Designing a minibinder for bacterial tRNA-specific adenosine deaminase

Target sequence: MRMQLAISLSRLNIKYGTGGPFGAAVFDMDSHALISTGVNLVVANNCSMAHAEMVAISRAQQQLGSFDLGASGLPRLELISSCEPCAMCFGALAWSGIRHLVCGAFAEDARAIGFDEGPRHPAWIEEMLRRNITVKTGICRDEARDVLSEYHRSNGVIYNARQG

Starting binder sequence: NMFEDYKEVLLEFLEKEGFENAEEFLDELFSDFSKVMKRRAKRSGSSSKFTLEEQDILQKLIRIVVNYVLKGNSDADALLEIARKALESQ

Predicted complex (target, then binder):
């Protein structure tokens, strides 16, 4: 259910030419309230960091008035992302205060259409757990992968980390 | 159009949450809201800027509607007023 929202946002983002095939949302894990949404806005906002996860986290932090979503007095928050995070978003999650990450497509699915996830730690899920962030992957993977394939067939622009 | 696509996203969500008469509810809400969007389109300086503004507004509307329904509310007129106030505060 929550993953379908993130995937739908990713699909509409490519349909209307506003960005890449990635969508995300932040939810309150206890009340189930939707705190924020995000899509890839790298080109639209001229911001290389504007990946869907970063946009959703930033909006949630602004909405709740805290740079730390794990701060005392805030509910436990989860990030729903249509695809596993790249190295940048993986790194950002450690500072975000997010307690749970749910991913749709695998990093391999994004790589298959030309996206480079960067120098992400090979045991990234274990690294997240060490920081008290639980991870669930492959949720609605086929639906999430379909958006990536659609973007590829439409010759969508690929924005990659620099190699080296 | 983006307006109809976002309405379909909300419809799917509300139906899976068990909200009765979700399509009729959303038809009423979006009929009134389409007038607001047309007025904002006339004020926009470019079509690409309006597309991004439209997306931003519609994602905020998703958050407002979803949270309203999750609290057990179903009054479309009350929700429209909540949404109008939220958008006017920008």

All structures and binding outcomes here are computed predictions, not measurements.

1. In the binder's third helix, I62 rests against target L5, while L70 grazes target H32 and A33. Should we expect I62V+L70W to improve binding? Prediction: No, expect a decline. W70 leans on target H32, but V62 only skims target L5 and L34. The shorter valine may leave that hydrophobic patch underfilled.

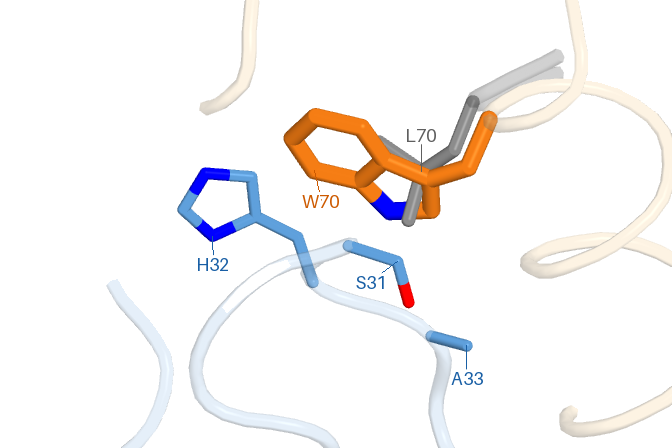
L70W beside target S31, H32 and A33, with the old side chain gray, the new one orange and target residues blue. Only one of the repeated predictions is pictured each time, with dashes for its possible hydrogen bonds; the description keeps to bonds found in a majority of the models.

2. Binder Q55, also in helix 3, hydrogen-bonds to target N13 and T18. What does Q55F+L70V do to binding? Prediction: Greatly reduced binding, so the starting design stays. F55 meets target V39 and V70 meets target H32, while packing shifts elsewhere. A phenyl ring cannot replace the amide's hydrogen bonds, which may explain the loss.

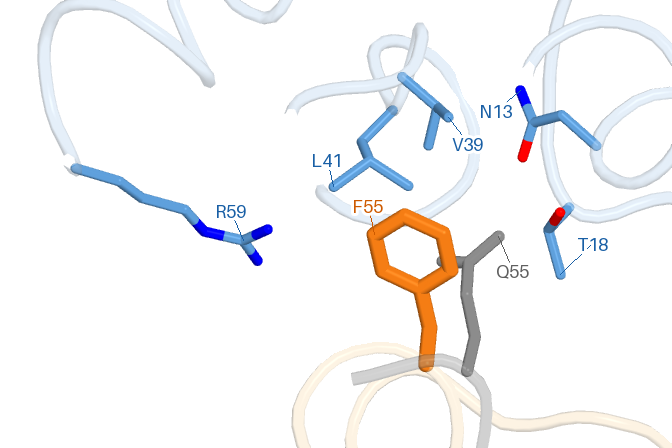
Q55F with target N13, T18, V39, L41 and R59.

3. Binder V9, in helix 1, sits against target S8, L70 lies at the interface's edge, and D77, in helix 4, has no lasting target contact. Would V9L+L70V+D77K beat the starting design? Prediction: Most likely, yes, and all three swaps carry forward. L9 still meets target S8, V70 brushes target S31, H32 and A33, and K77 stays clear. Such similar contacts do not explain the gain.

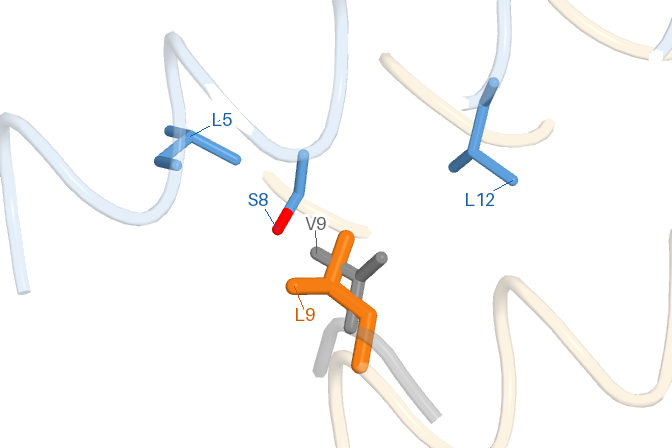
V9L with target L5, S8 and L12.

4. Binder D56 forms a salt bridge with target R59, R63 lies against target L34, and V70 skims the target's loop around H32. Does D56Y+R63T+V70L gain or lose affinity? Prediction: It loses a great deal and is dropped. Y56 merely rests on the arginine, T63 keeps target L34, and L70 grazes target H32. Binder Q59 and I62 also lose target T37 and L5, respectively. The missing charge pair is a plausible cause.

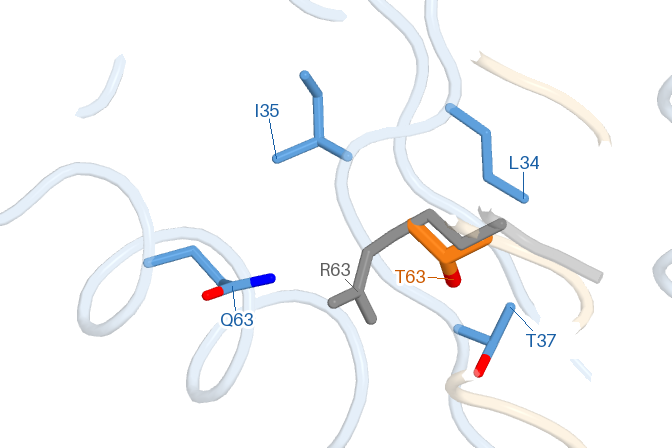
R63T with target L34, I35, T37 and Q63.

5. In helix 1, binder M2 and Y6 cover target Y16 and L12, respectively; in helix 3, L52 touches target T18 and A44. Does M2F+Y6L+L52N strengthen binding? Prediction: No, binding gets much weaker. The binder shifts, F2 keeps only its backbone hydrogen bond to target Y16, and L6 loses contact. N52 hydrogen-bonds to target N45, apparently too little to offset the lost nonpolar packing.

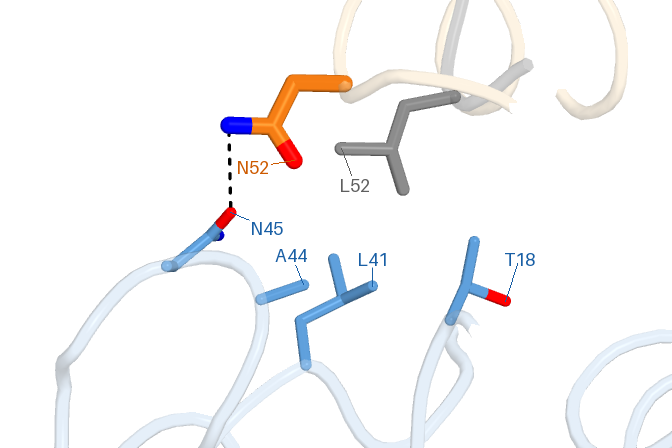
L52N with target T18, L41, A44 and N45.

6. Binder L9 adjoins target S8, and L52 lies against target T18 and A44. Does L9K+L52N improve the fit? Prediction: No, binding worsens sharply. No reliable bound arrangement emerges, so new contacts cannot be read. Both swaps put polar groups where leucines were, which may make these surfaces costlier to bury.

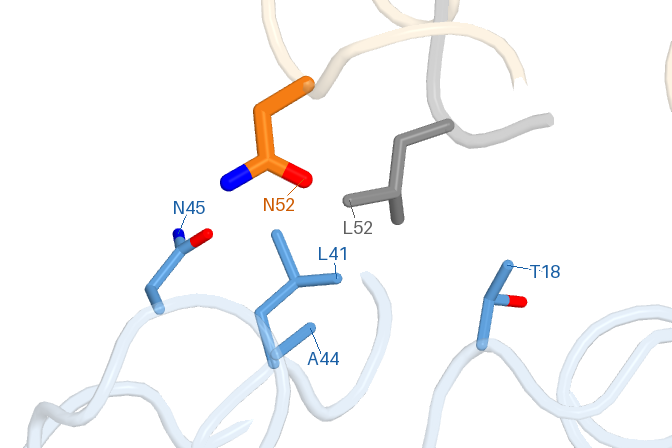
L52N, overlaid on the earlier design's pose, with target T18, L41, A44 and N45.

7. Along helix 1, binder L9 meets target S8 and F13 meets target M1. Should we expect L9M+F13D to help? Prediction: No, expect a steep decline. The modelled binder finds no convincing placement. Trading an aromatic ring for a carboxylate could disrupt hydrophobic packing or the helix itself, though methionine may share the blame.

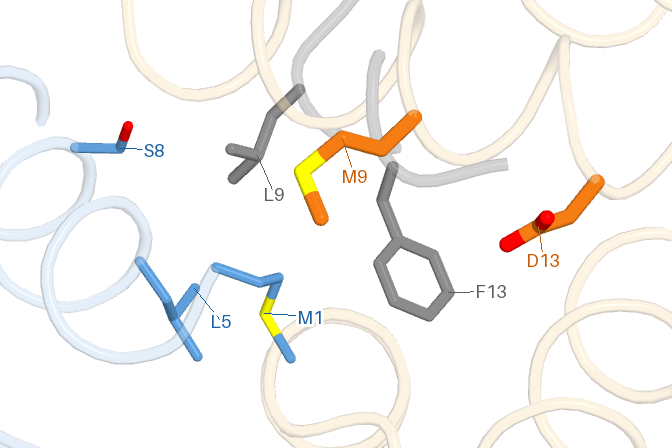
L9M+F13D, overlaid on the earlier design's pose, with target M1, L5 and S8.

8. Binder Y6 and I62 contact L12 and L5, respectively, on one target helix. What follows from Y6R+I62V? Prediction: Greatly reduced binding. R6 makes no lasting contact and V62 only brushes target L34. The binder moves, and its N1 and M2 release target Y16. These exposed leucines probably need a broad nonpolar partner.

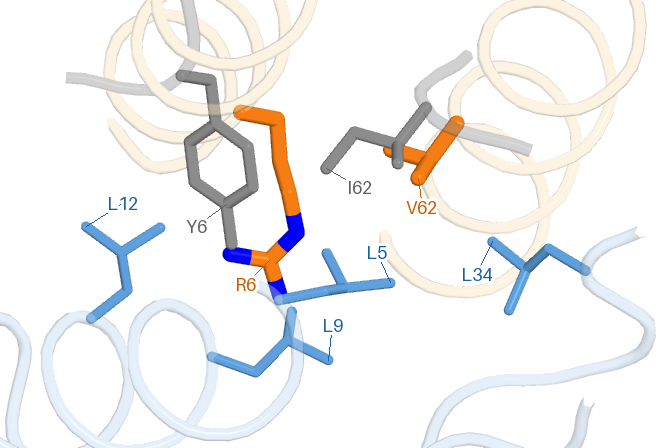
Y6R+I62V with target L5, L9, L12 and L34.

9. Binder N67 touches target A33 and L34 and hydrogen-bonds to the latter's backbone, while V70 skims the same loop. Would N67Y+V70K beat the best design so far? Prediction: Probably not; it would fall far short. K70 settles against target H32 and A33, but Y67 disengages and binder R63 loses target L34. The small amide seems better suited to reaching that backbone.

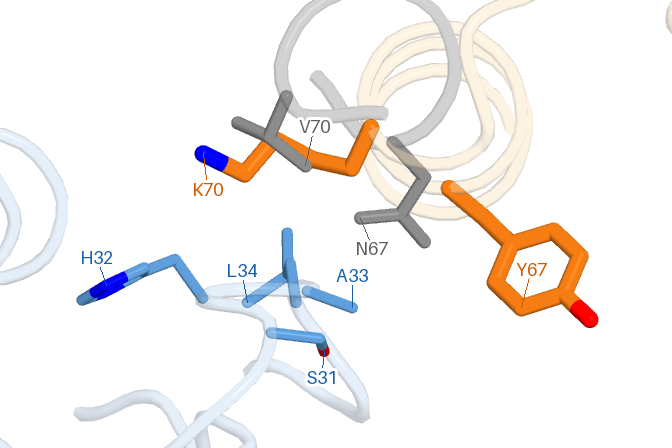
N67Y+V70K with target S31, H32, A33 and L34.

10. Along helix 3, binder Q55 hydrogen-bonds to target T18, R63 rests on target L34, and N67 bonds to that leucine's backbone. Does Q55G+R63L+N67Q gain or lose affinity? Prediction: It loses heavily, with no trustworthy complex to inspect. Glycine removes the amide and tends to destabilize helices, while glutamine may overshoot asparagine's partner. Their effects cannot be separated from leucine's.

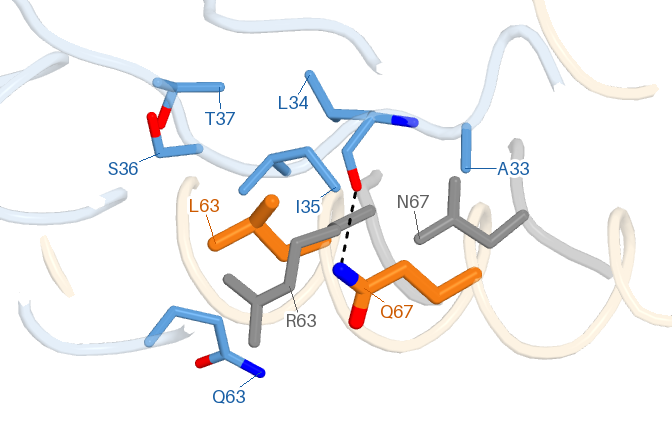
R63L+N67Q with target A33, L34, I35, S36, T37 and Q63.

11. Binder Y6 covers target L12, and Q59, in helix 3, touches target L9 and hydrogen-bonds to target T37. Does Y6L+Q59E strengthen binding? Prediction: No, binding gets much weaker. L6 again loses contact. E59 lies against target T37 and R59 without a hydrogen bond or salt bridge, and binder Q55 loses its bond to target T18. Both lost packing and a poorly compensated charge could contribute.

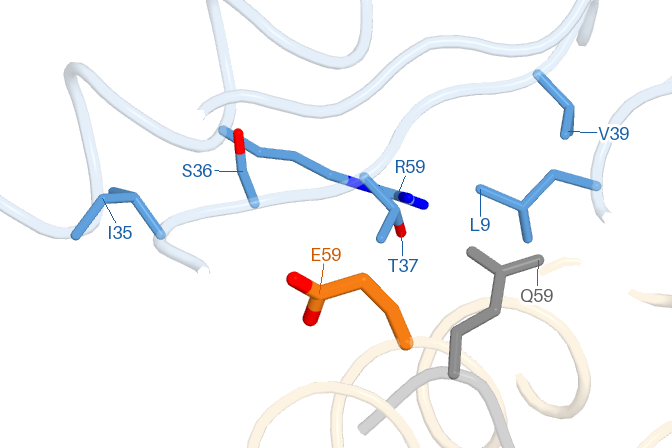
Q59E with target L9, I35, S36, T37, V39 and R59.

12. Neither binder K7, in helix 1, nor S48, early in helix 3, touches the target consistently. Does K7R+S48Q improve the fit? Prediction: Yes, binding improves, making this the best design so far. R7 stays off the target, and Q48 just reaches target G17. Glutamine's extra length may help, but so faint a contact explains little.

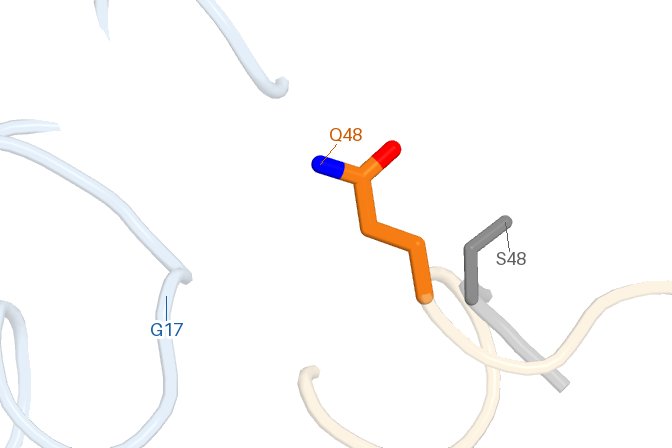
S48Q beside target G17.

13. In helix 3, binder T51 rests on target T18, and R63 on target L34 and I35. Should we expect T51R+R63I to help? Prediction: Yes, improvement expected, and both swaps are kept. R51 hydrogen-bonds to the backbone of target Y16, I63 nestles against target L34 and S36, and binder Y6 picks up target L9. Arginine's reach and isoleucine's compact nonpolar surface could each contribute.

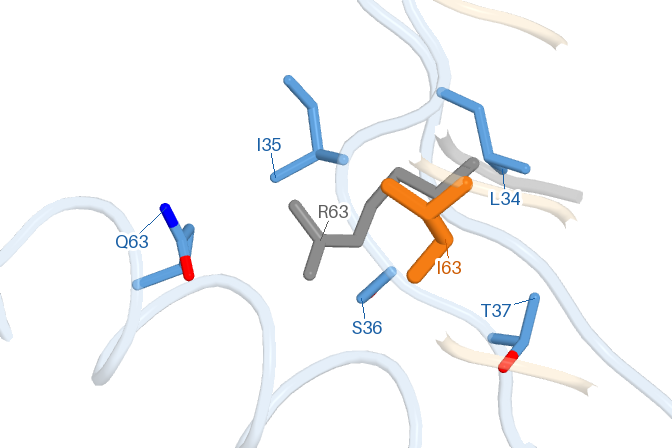
R63I with target L34, I35, S36, T37 and Q63.

14. Binder K16 grazes target M1, Q55 hydrogen-bonds to target T18, and I62 contacts target L5. What does K16S+Q55F+I62T do to binding? Prediction: Reduced binding. F55 spreads across target L9, L12, N13 and V39, but S16 loses contact, T62 only skims target L5 and L34, and binder R51 loses its bond to target Y16. The ring's packing apparently cannot repay these losses and the missing amide.

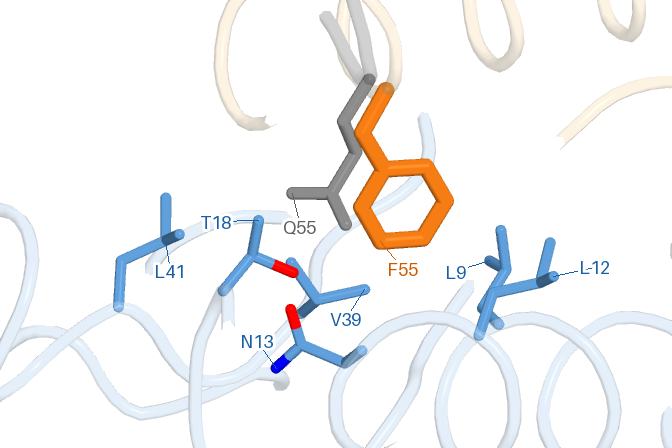
Q55F with target L9, L12, N13, T18, V39 and L41.

15. Binder N1 hydrogen-bonds through its backbone to target Y16, while Q55 and I62 still hold target T18 and L5. Would N1S+Q55F+I62T beat the best design so far? Prediction: Probably not; it would fall short. S1 preserves the backbone bond, and F55 and T62 sit as in the previous mutant. This points to the shared pair of swaps, without singling out either.

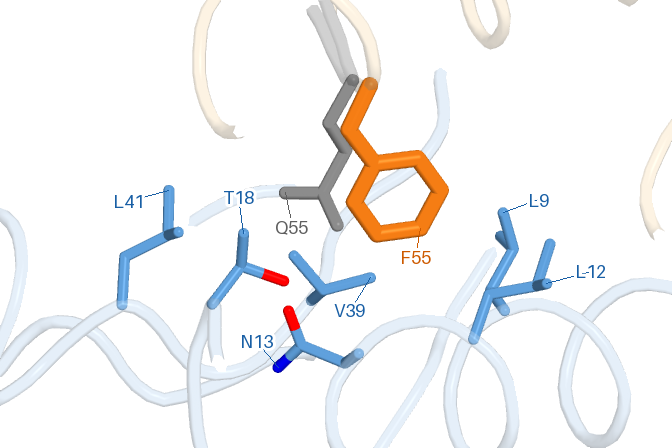
Q55F among target L9, L12, N13, T18, V39 and L41.

The best design overall is mutant 13, which carries K7R+V9L+S48Q+T51R+R63I+L70V+D77K. It is predicted to bind far better than the start, with a confidently modelled interface.

Final sequence: NMFEDYRELLLEFLEKEGFENAEEFLDELFSDFSKVMKRRAKRSGSSQKFRLEEQDILQKLIIIVVNYVVKGNSDAKALLEIARKALESQ

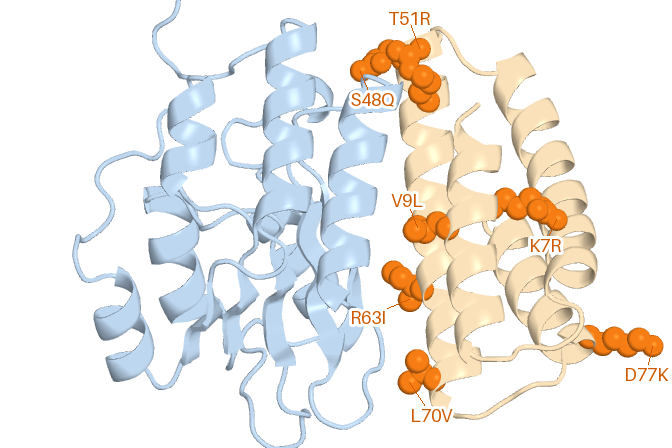
The final complex, with the target pale blue, the binder pale orange and side chains changed from the start as orange spheres.

What does this target want? The predictions favor a binder whose first and third helices cover its leucines and satisfy the polar groups around them. Nonpolar packing comes from binder M2 on target Y16, Y6 on target L9 and L12, L9 on target S8, L52 on target T18 and A44, I62 on target L5, and I63 and V66 on target L34.

For polar contacts, the predictions favor acids at binder D5 and D56, facing target K15 and R59, and amides at Q55, Q59 and N67, bonding to target T18, T37 and the L34 backbone. Long polar side chains at binder Q48 and R51 reach the backbone of target G17 and Y16 in the final model.

They argue against replacing binder Y6, shrinking I62, putting polar groups at L9, F13 or L52, giving up the amides for rings, or removing the charge at D56. Every mutant combines swaps, so each preference remains an inference.